Designing a minibinder against the bacterial flagellar biosynthesis protein FlgC

Target sequence: MIPAFQSALSGLRAFGTRMESNGNNIANAETNGFKKTRVLLEETKPHGVKSRIEKVNTEGTTVFQEAANGLEPVKLSNVELSEEIPETIINSRMYEANLKTIKVADDMVGSLLKIKS

Starting binder sequence: SEARKALIEVLKEIVEQFKKFHEILQEILDDGDDDDDDLAELRRFAEINKKLLAKFEARIAKEEKALAAQ

Folding the sequences together gives this model.
Amino acid sequence: MIPAFQSALSGLRAFGTRMESNGNNIANAETNGFKKTRVLLEETKPHGVKSRIEKVNTEGTTVFQEAANGLEPVKLSNVELSEEIPETIINSRMYEANLKTIKVADDMVGSLLKIKS
Amino acid sequence: SEARKALIEVLKEIVEQFKKFHEILQEILDDGDDDDDDLAELRRFAEINKKLLAKFEARIAKEEKALAAQ
């Protein structure tokens, strides 16, 4: 029980960090010059995962936008919603799986967190 | 635009998922002891969930304003 509970907490943390990254990227998908972040997940021993946040420095697409002096080049964000949204959905489902494990463990022990004395 | 409407729809689905997460987290926290170390970790996750919900809701509001202005 305790190892599975700790593993689920670790997963919750890792996928929560990923969803925070996804949310920030989506919020800035139309922010010119924005550089997205990605979260690398690594397994920890004996069980679990840890996360590391990295900035992706790839240049966004250059487009021309209307300005007072005619068209000017502007670099868009490097966020690709076609990738980011499916990734967010996958990460949220992994987060949900870990959260449900914690909830089931809490229910089965007659509220594991309440009975500890 | 059609892309904006699709984004709003997907974001709303994500928000509904996060509201469900928030309810489950609060149910566990309301039943638990404040001094429990495991609860401290769950409180941290509740804060992350709350921040993400706020970010998604803010993006929806921004996109809905832009849609209405068109």

Every structure and every verdict on binding here comes from calculation, not from experiment.

1. What does D33L/E63R do for the starting binder? The prediction is about level, so the start remains the current lead. The mutations remove acids from the binder's loop and helix 2, but neither design docks reliably, leaving no contacts to compare.

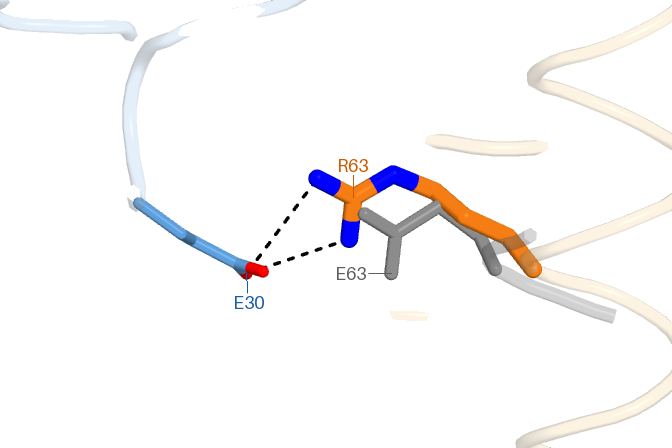
Binder mutation E63R beside target E30, with the old side chain gray, the new one orange and the target blue. Only one of the repeated predictions is pictured each time, with dashes for its possible hydrogen bonds; only those that persist from model to model count as bonds in the text.

2. How does F18V/G32Y fare? It is disfavored by the calculation and dropped. Helix 1 loses an aromatic ring while the loop gains one. With the binder's placement still uncertain, contacts cannot explain the decline.

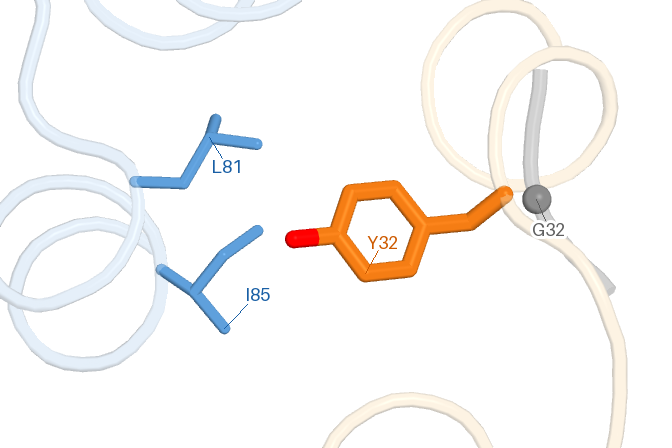
G32Y with target L81 and I85, the old binder laid onto the new pose.

3. What follows from D38N/L39F/F45Y in helix 2? The calculation finds little difference, and the start is retained. This variant does adopt a credible pose: binder N38 rests on target M1, F5 and L9, binder Y45 meets target L12 and R13, and binder F39 grazes target D106. A defined pose alone evidently need not improve predicted binding.

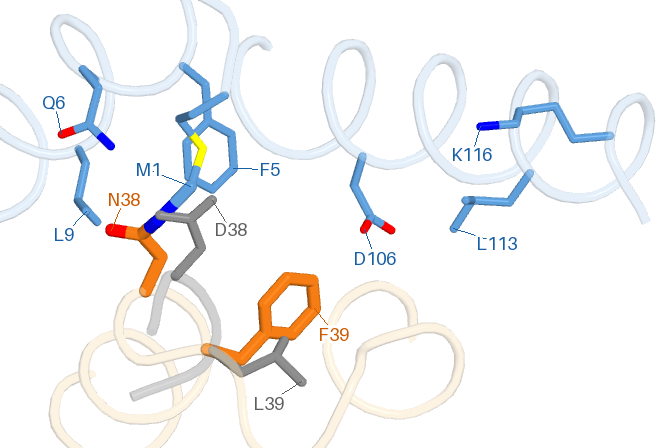
D38N/L39F with target M1, F5, Q6, L9, D106, L113 and K116.

4. Where does L11F/I48T/R59E stand against the start? It roughly ties in the prediction and is set aside. Helix 1 gains a ring, while helix 2 takes a small polar residue and a charge reversal. No dependable interface emerges.

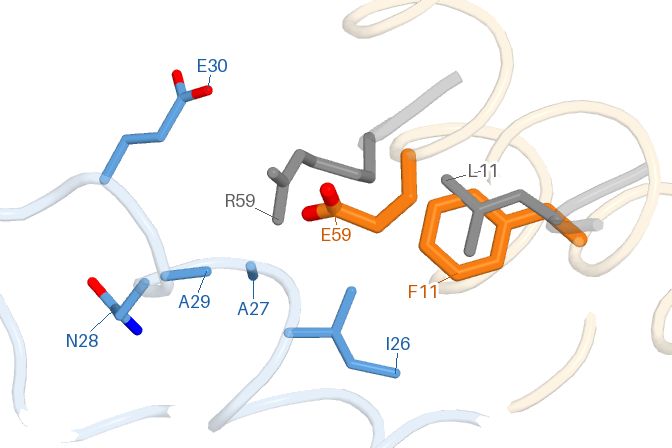
L11F/R59E with target I26, A27, N28, A29 and E30.

5. What if L11W/F18L redistributes bulk along helix 1? The variant comes out behind in the prediction and is discarded. Like trial 2, it removes the ring at binder position 18, but companion mutations and unresolved poses make that only a hint.

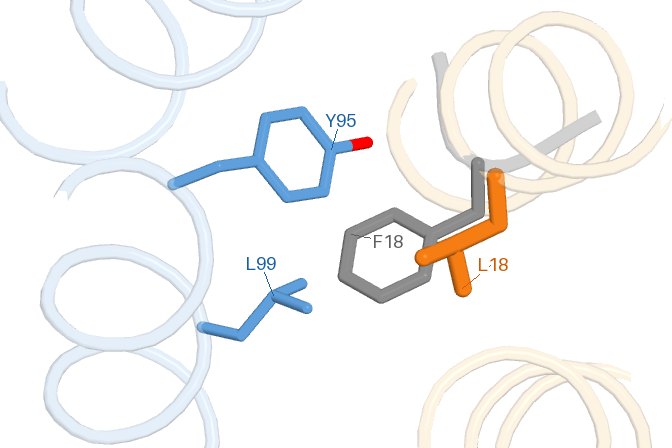
F18L with target Y95 and L99, the old binder superimposed on the new pose.

6. How does the calculation treat Q17H/E27Y/F56T? It disfavors the set, and the start stays. Two rings enter helix 1 and one leaves helix 2, but there is no trustworthy pose to show which change matters.

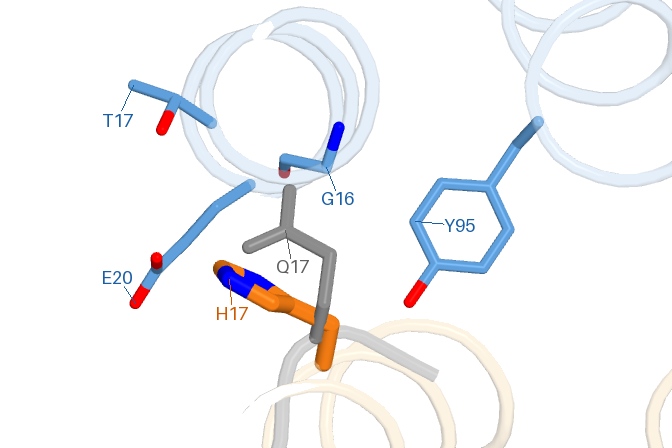
Q17H with target G16, T17, E20 and Y95, the old binder overlaid on the new pose.

7. What comes of I28K/R59E? The pair falls behind in the prediction and is not kept. A hydrophobic side chain on helix 1 becomes positive, and a positive one on helix 2 becomes negative. The docking is too uncertain to supply a reason.

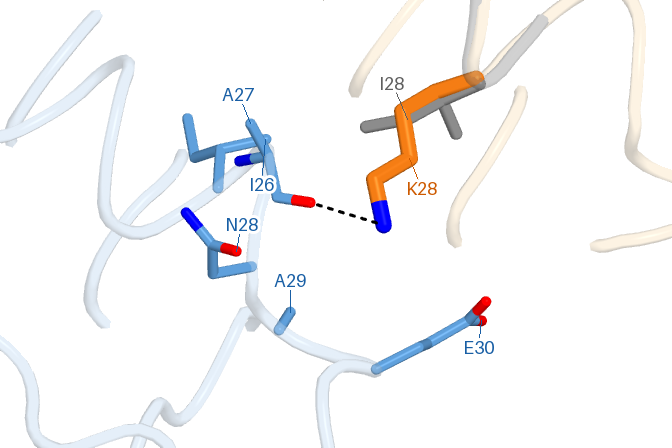
I28K with target I26 through E30, the old binder laid onto the new pose.

8. What happens when F21A/I24V/I28V shrinks three side chains on helix 1? The result is disfavored by the calculation, leaving the start as the current lead. Lost hydrophobic surface is a plausible cause, though no reliable contacts confirm it.

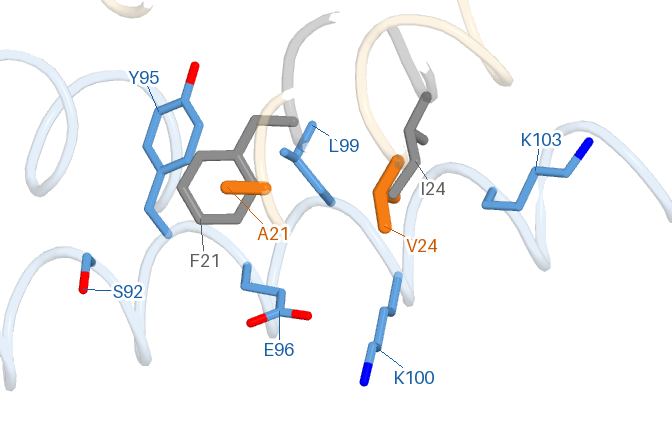
F21A/I24V with target S92, Y95, E96, L99, K100 and K103.

9. What happens when I14Q/F21H makes helix 1 more polar? The design comes out far ahead in the prediction and becomes the current lead. It has a well-defined pose, with binder H21 against target S92, Y95, E96 and L99, and binder Q14 brushing target T88, I89 and S92. Histidine keeps a flat ring, which the alanine of trial 8 lacks, and adds polar atoms that may suit this partly polar patch better than phenylalanine does. Neither mutation is tested alone, so the credit goes to the pair.

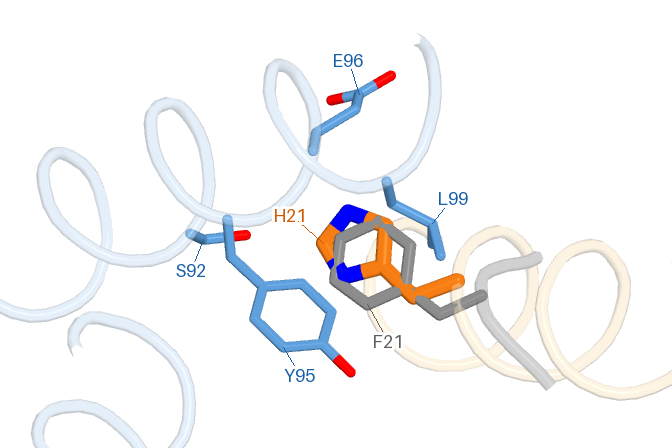
F21H with target S92, Y95, E96 and L99.

10. How does V10Y/G32M compare with the current lead? It is favored by the calculation, and both mutations carry forward. Binder V10 reaches only target I85, whereas the tyrosine spans target I26, I85 and T88. In the binder's loop, M32 lightly touches target F5, where glycine has no steady partner. Binder D38 also gains a hydrogen bond to target Q6. Wider coverage of a largely hydrophobic patch by the ring is a likely contributor, although it is not isolated.

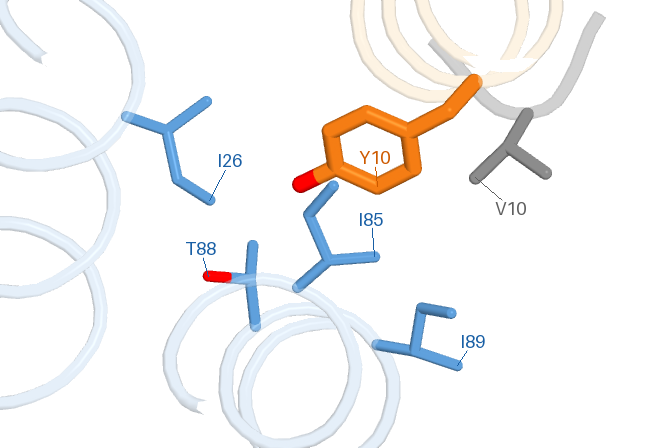
V10Y with target I26, I85, T88 and I89.

11. What do the three tyrosines of Q14Y/F18Y/L52Y bring? They put the design far behind in the prediction and are rejected. Binder position 14 trades its hydrogen bond with target S92 for bonds to the target backbone at M19 and G23. Binder position 18 stays on target M19, while position 52 moves from target G23 to E20. Binder Y10 also loses target I26. The added bulk may shift how the helices sit, at a cost the new bonds do not repay.

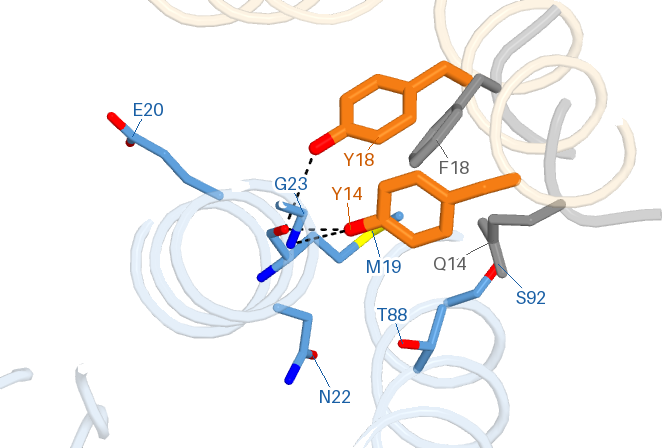
Q14Y/F18Y with target M19, E20, N22, G23, T88 and S92.

12. What is the effect of the conservative pair I48L/K51R? The calculation disfavors it, so the current lead holds. Binder L48 keeps the isoleucine's contact with target E20 and adds target G16, while binder R51 just reaches that glutamate, unlike the lysine. However, binder K55 loses its hydrogen bond to target N24, which may outweigh these small gains.

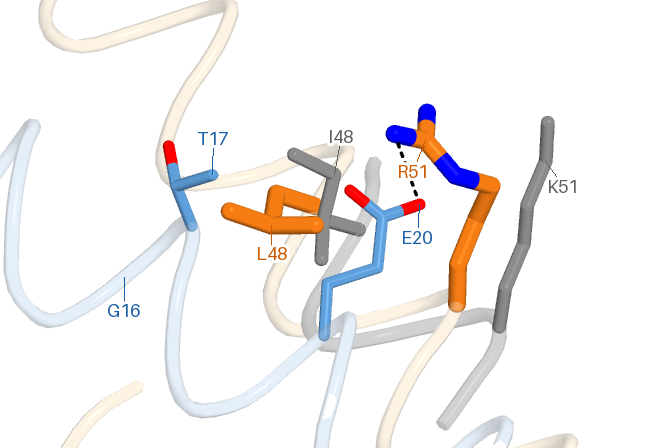
I48L/K51R with target G16, T17 and E20.

13. How does R44K/K55I turn out? It is strongly disfavored by the calculation and dropped. Binder K55 hydrogen-bonds to target N24 and lies against target A27; the shorter, nonpolar isoleucine only skims these and target G23. Binder position 44 gives up faint contacts with target T17 and E20, and hydrogen bonds to target S92 and Q6 vanish elsewhere. Together with trial 12, this suggests that target N24 is best served by a long polar partner, though neither trial isolates that bond.

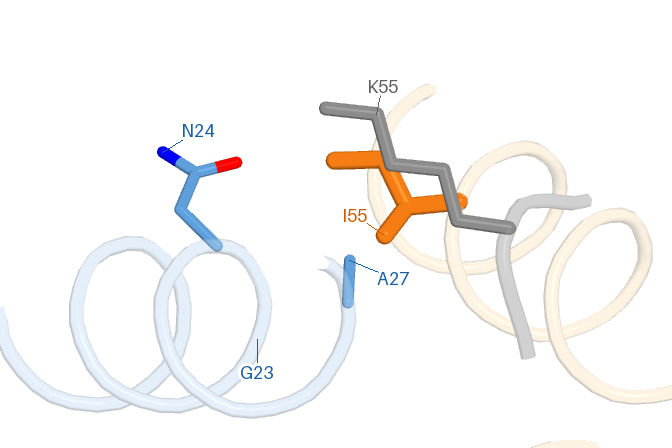
K55I with target G23, N24 and A27.

14. Where does E27K/L52I/F56K leave the design? Far behind in the prediction, so the current lead is unchanged. Before mutation, binder E27 forms a salt bridge with target K103, binder L52 sits on target G23, and binder F56 covers target G23, I26 and A27. Afterward no reliable pose remains. Plausibly, one new lysine repels target K103 and the other puts a charge on a nonpolar surface.

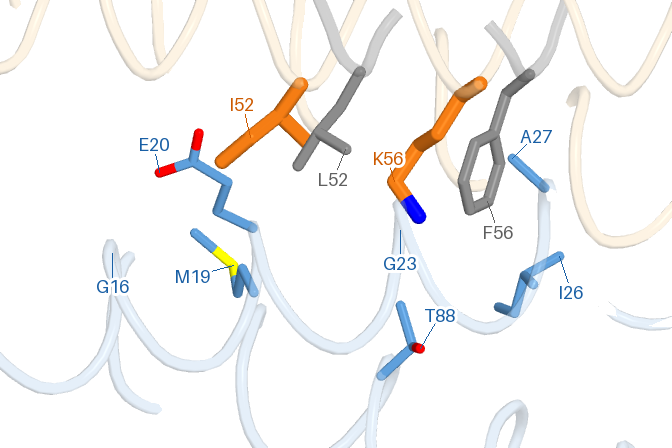
L52I/F56K with target G16, M19, E20, G23, I26, A27 and T88.

15. What does the calculation make of L7F/F18W/D38Q? It favors the set, which becomes the current lead. Binder L7 only grazes target L81 and I85, but phenylalanine settles against both and against target I26. Binder W18 extends the old contact with target M19 to target S92 and Y95. Binder Q38 stays on target F5 and L9 without the aspartate's bond to target Q6. Binder Y10 and N49 gain hydrogen bonds to target T88 and Y95 respectively, while binder Q14 loses its bond to target S92. Fuller aromatic packing may explain the net gain.

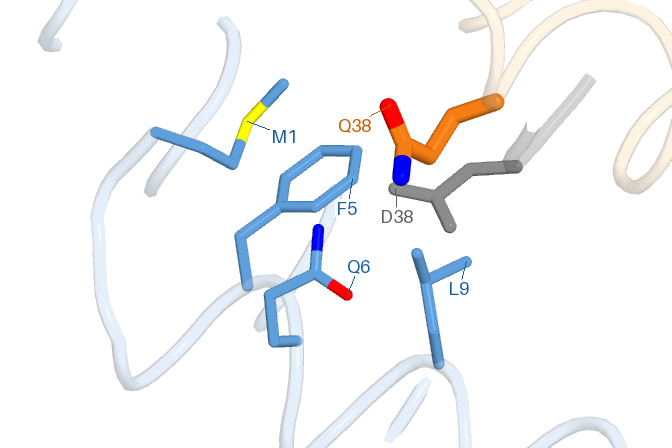
D38Q with target M1, F5, Q6 and L9.

16. What results from L25F/K62H? The variant comes out far behind in the prediction and is discarded. Binder F25 adds target L12 and Y95 to the leucine's contact with target L99, but binder N49 loses its bond to target Y95, and binder W18 and H21 slip off target S92. At binder position 62, a salt bridge with target E30 becomes a hydrogen bond. Crowding around target Y95, the lost charge pair, or both could be responsible.

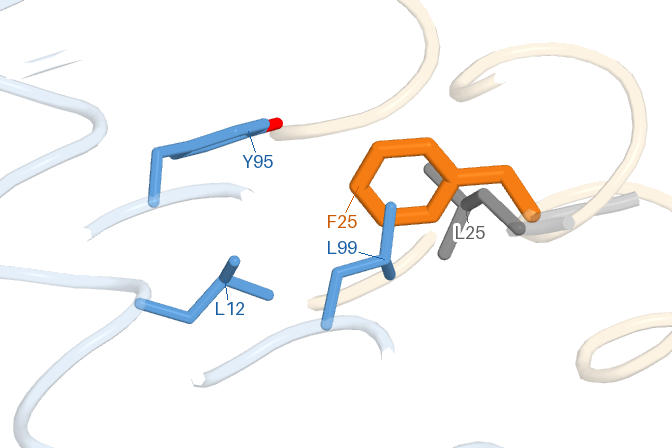
L25F with target L12, Y95 and L99.

17. How does I24K/E41Q/I48V compare? The prediction is essentially unchanged, and the mutations are not adopted. Binder position 24 keeps target L99 but loses target K103, whose salt bridge with binder E27 also breaks. Binder position 41 holds target R13 by a hydrogen bond instead of a salt bridge, and binder V48 still meets target E20. New hydrogen bonding between binder H21 and target S92 may offset the losses.

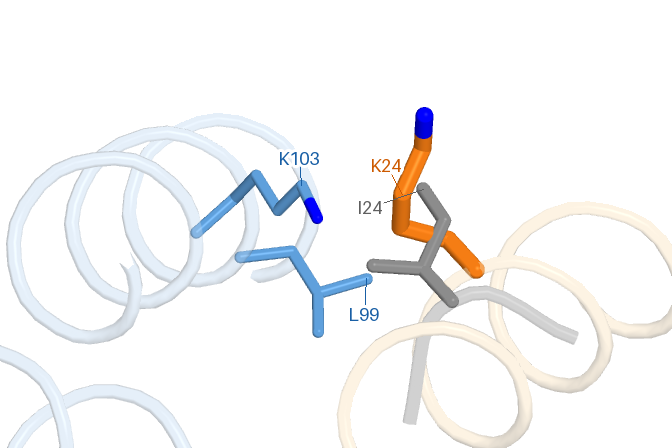
I24K with target L99 and K103.

18. What if E41Q/L42D moves the acid one place along helix 2? This is disfavored by the calculation, and the current lead stands. Binder D42 takes over the salt bridge with target R13, which binder Q41 now scarcely reaches. The leucine's light contacts with target L9 and L12 disappear, and binder F45 also loses target L12. Since E41Q is tolerated in trial 17, a charge beside this hydrophobic patch is the likelier cause, though unproven.

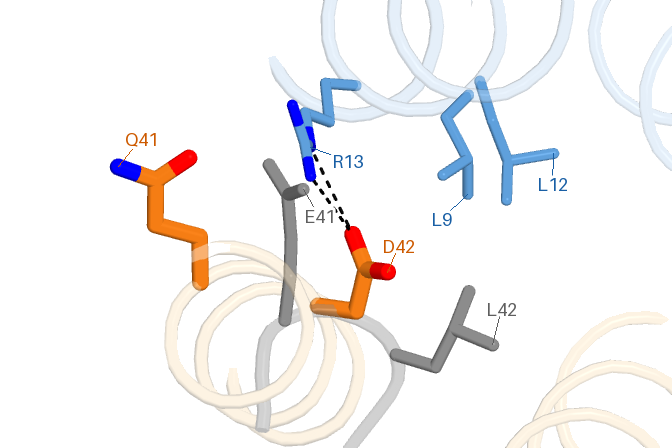
E41Q/L42D with target L9, L12 and R13.

The best design overall is that of trial 15, which carries L7F/V10Y/I14Q/F18W/F21H/G32M/D38Q and comes out far ahead of the start in the prediction, with a confidently modelled interface.

Final binder sequence: SEARKAFIEYLKEQVEQWKKHHEILQEILDDMDDDDDQLAELRRFAEINKKLLAKFEARIAKEEKALAAQ

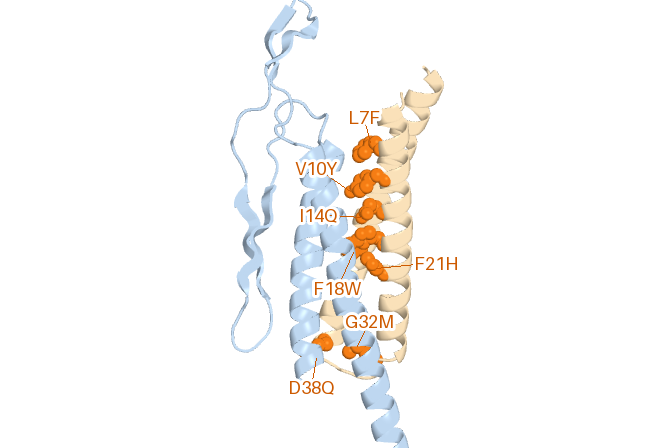
The whole final complex, with the target pale blue, the binder pale orange and side chains that differ from the start as orange spheres.

On binder helix 1, the predictions favor rings at particular sites, although each arrives alongside other mutations. Binder F7 and Y10 cover the hydrophobic patch around target I26 and I85, binder W18 spans target M19, S92 and Y95, and the polar ring of binder H21 fits the mixed surface around target S92 and E96. Farther along, aliphatic binder I24, L25 and I28 cover the stretch formed by target L99, I102 and K103, and binder acids E27 and D31 pair with that lysine.

On helix 2, the favored design sets hydrophobic binder F45, I48, L52 and F56 along the target from L12 to G23, with binder Q38 on target F5 and L9. Polar partners complete the interface: binder E41 for target R13, binder N49 for target Y95, binder K55 for target N24, and binder R59 and K62 for target E30.

The predictions disfavor combinations that shrink the helix 1 contact residues, put charges at binder positions 42 or 56, reverse the charge at 27, or replace the lysines at 55 or 62. Extra bulk is no general remedy, since variants with tyrosines at binder positions 14, 18 and 52, or phenylalanine at 25, gain contacts yet fall far behind in predicted binding.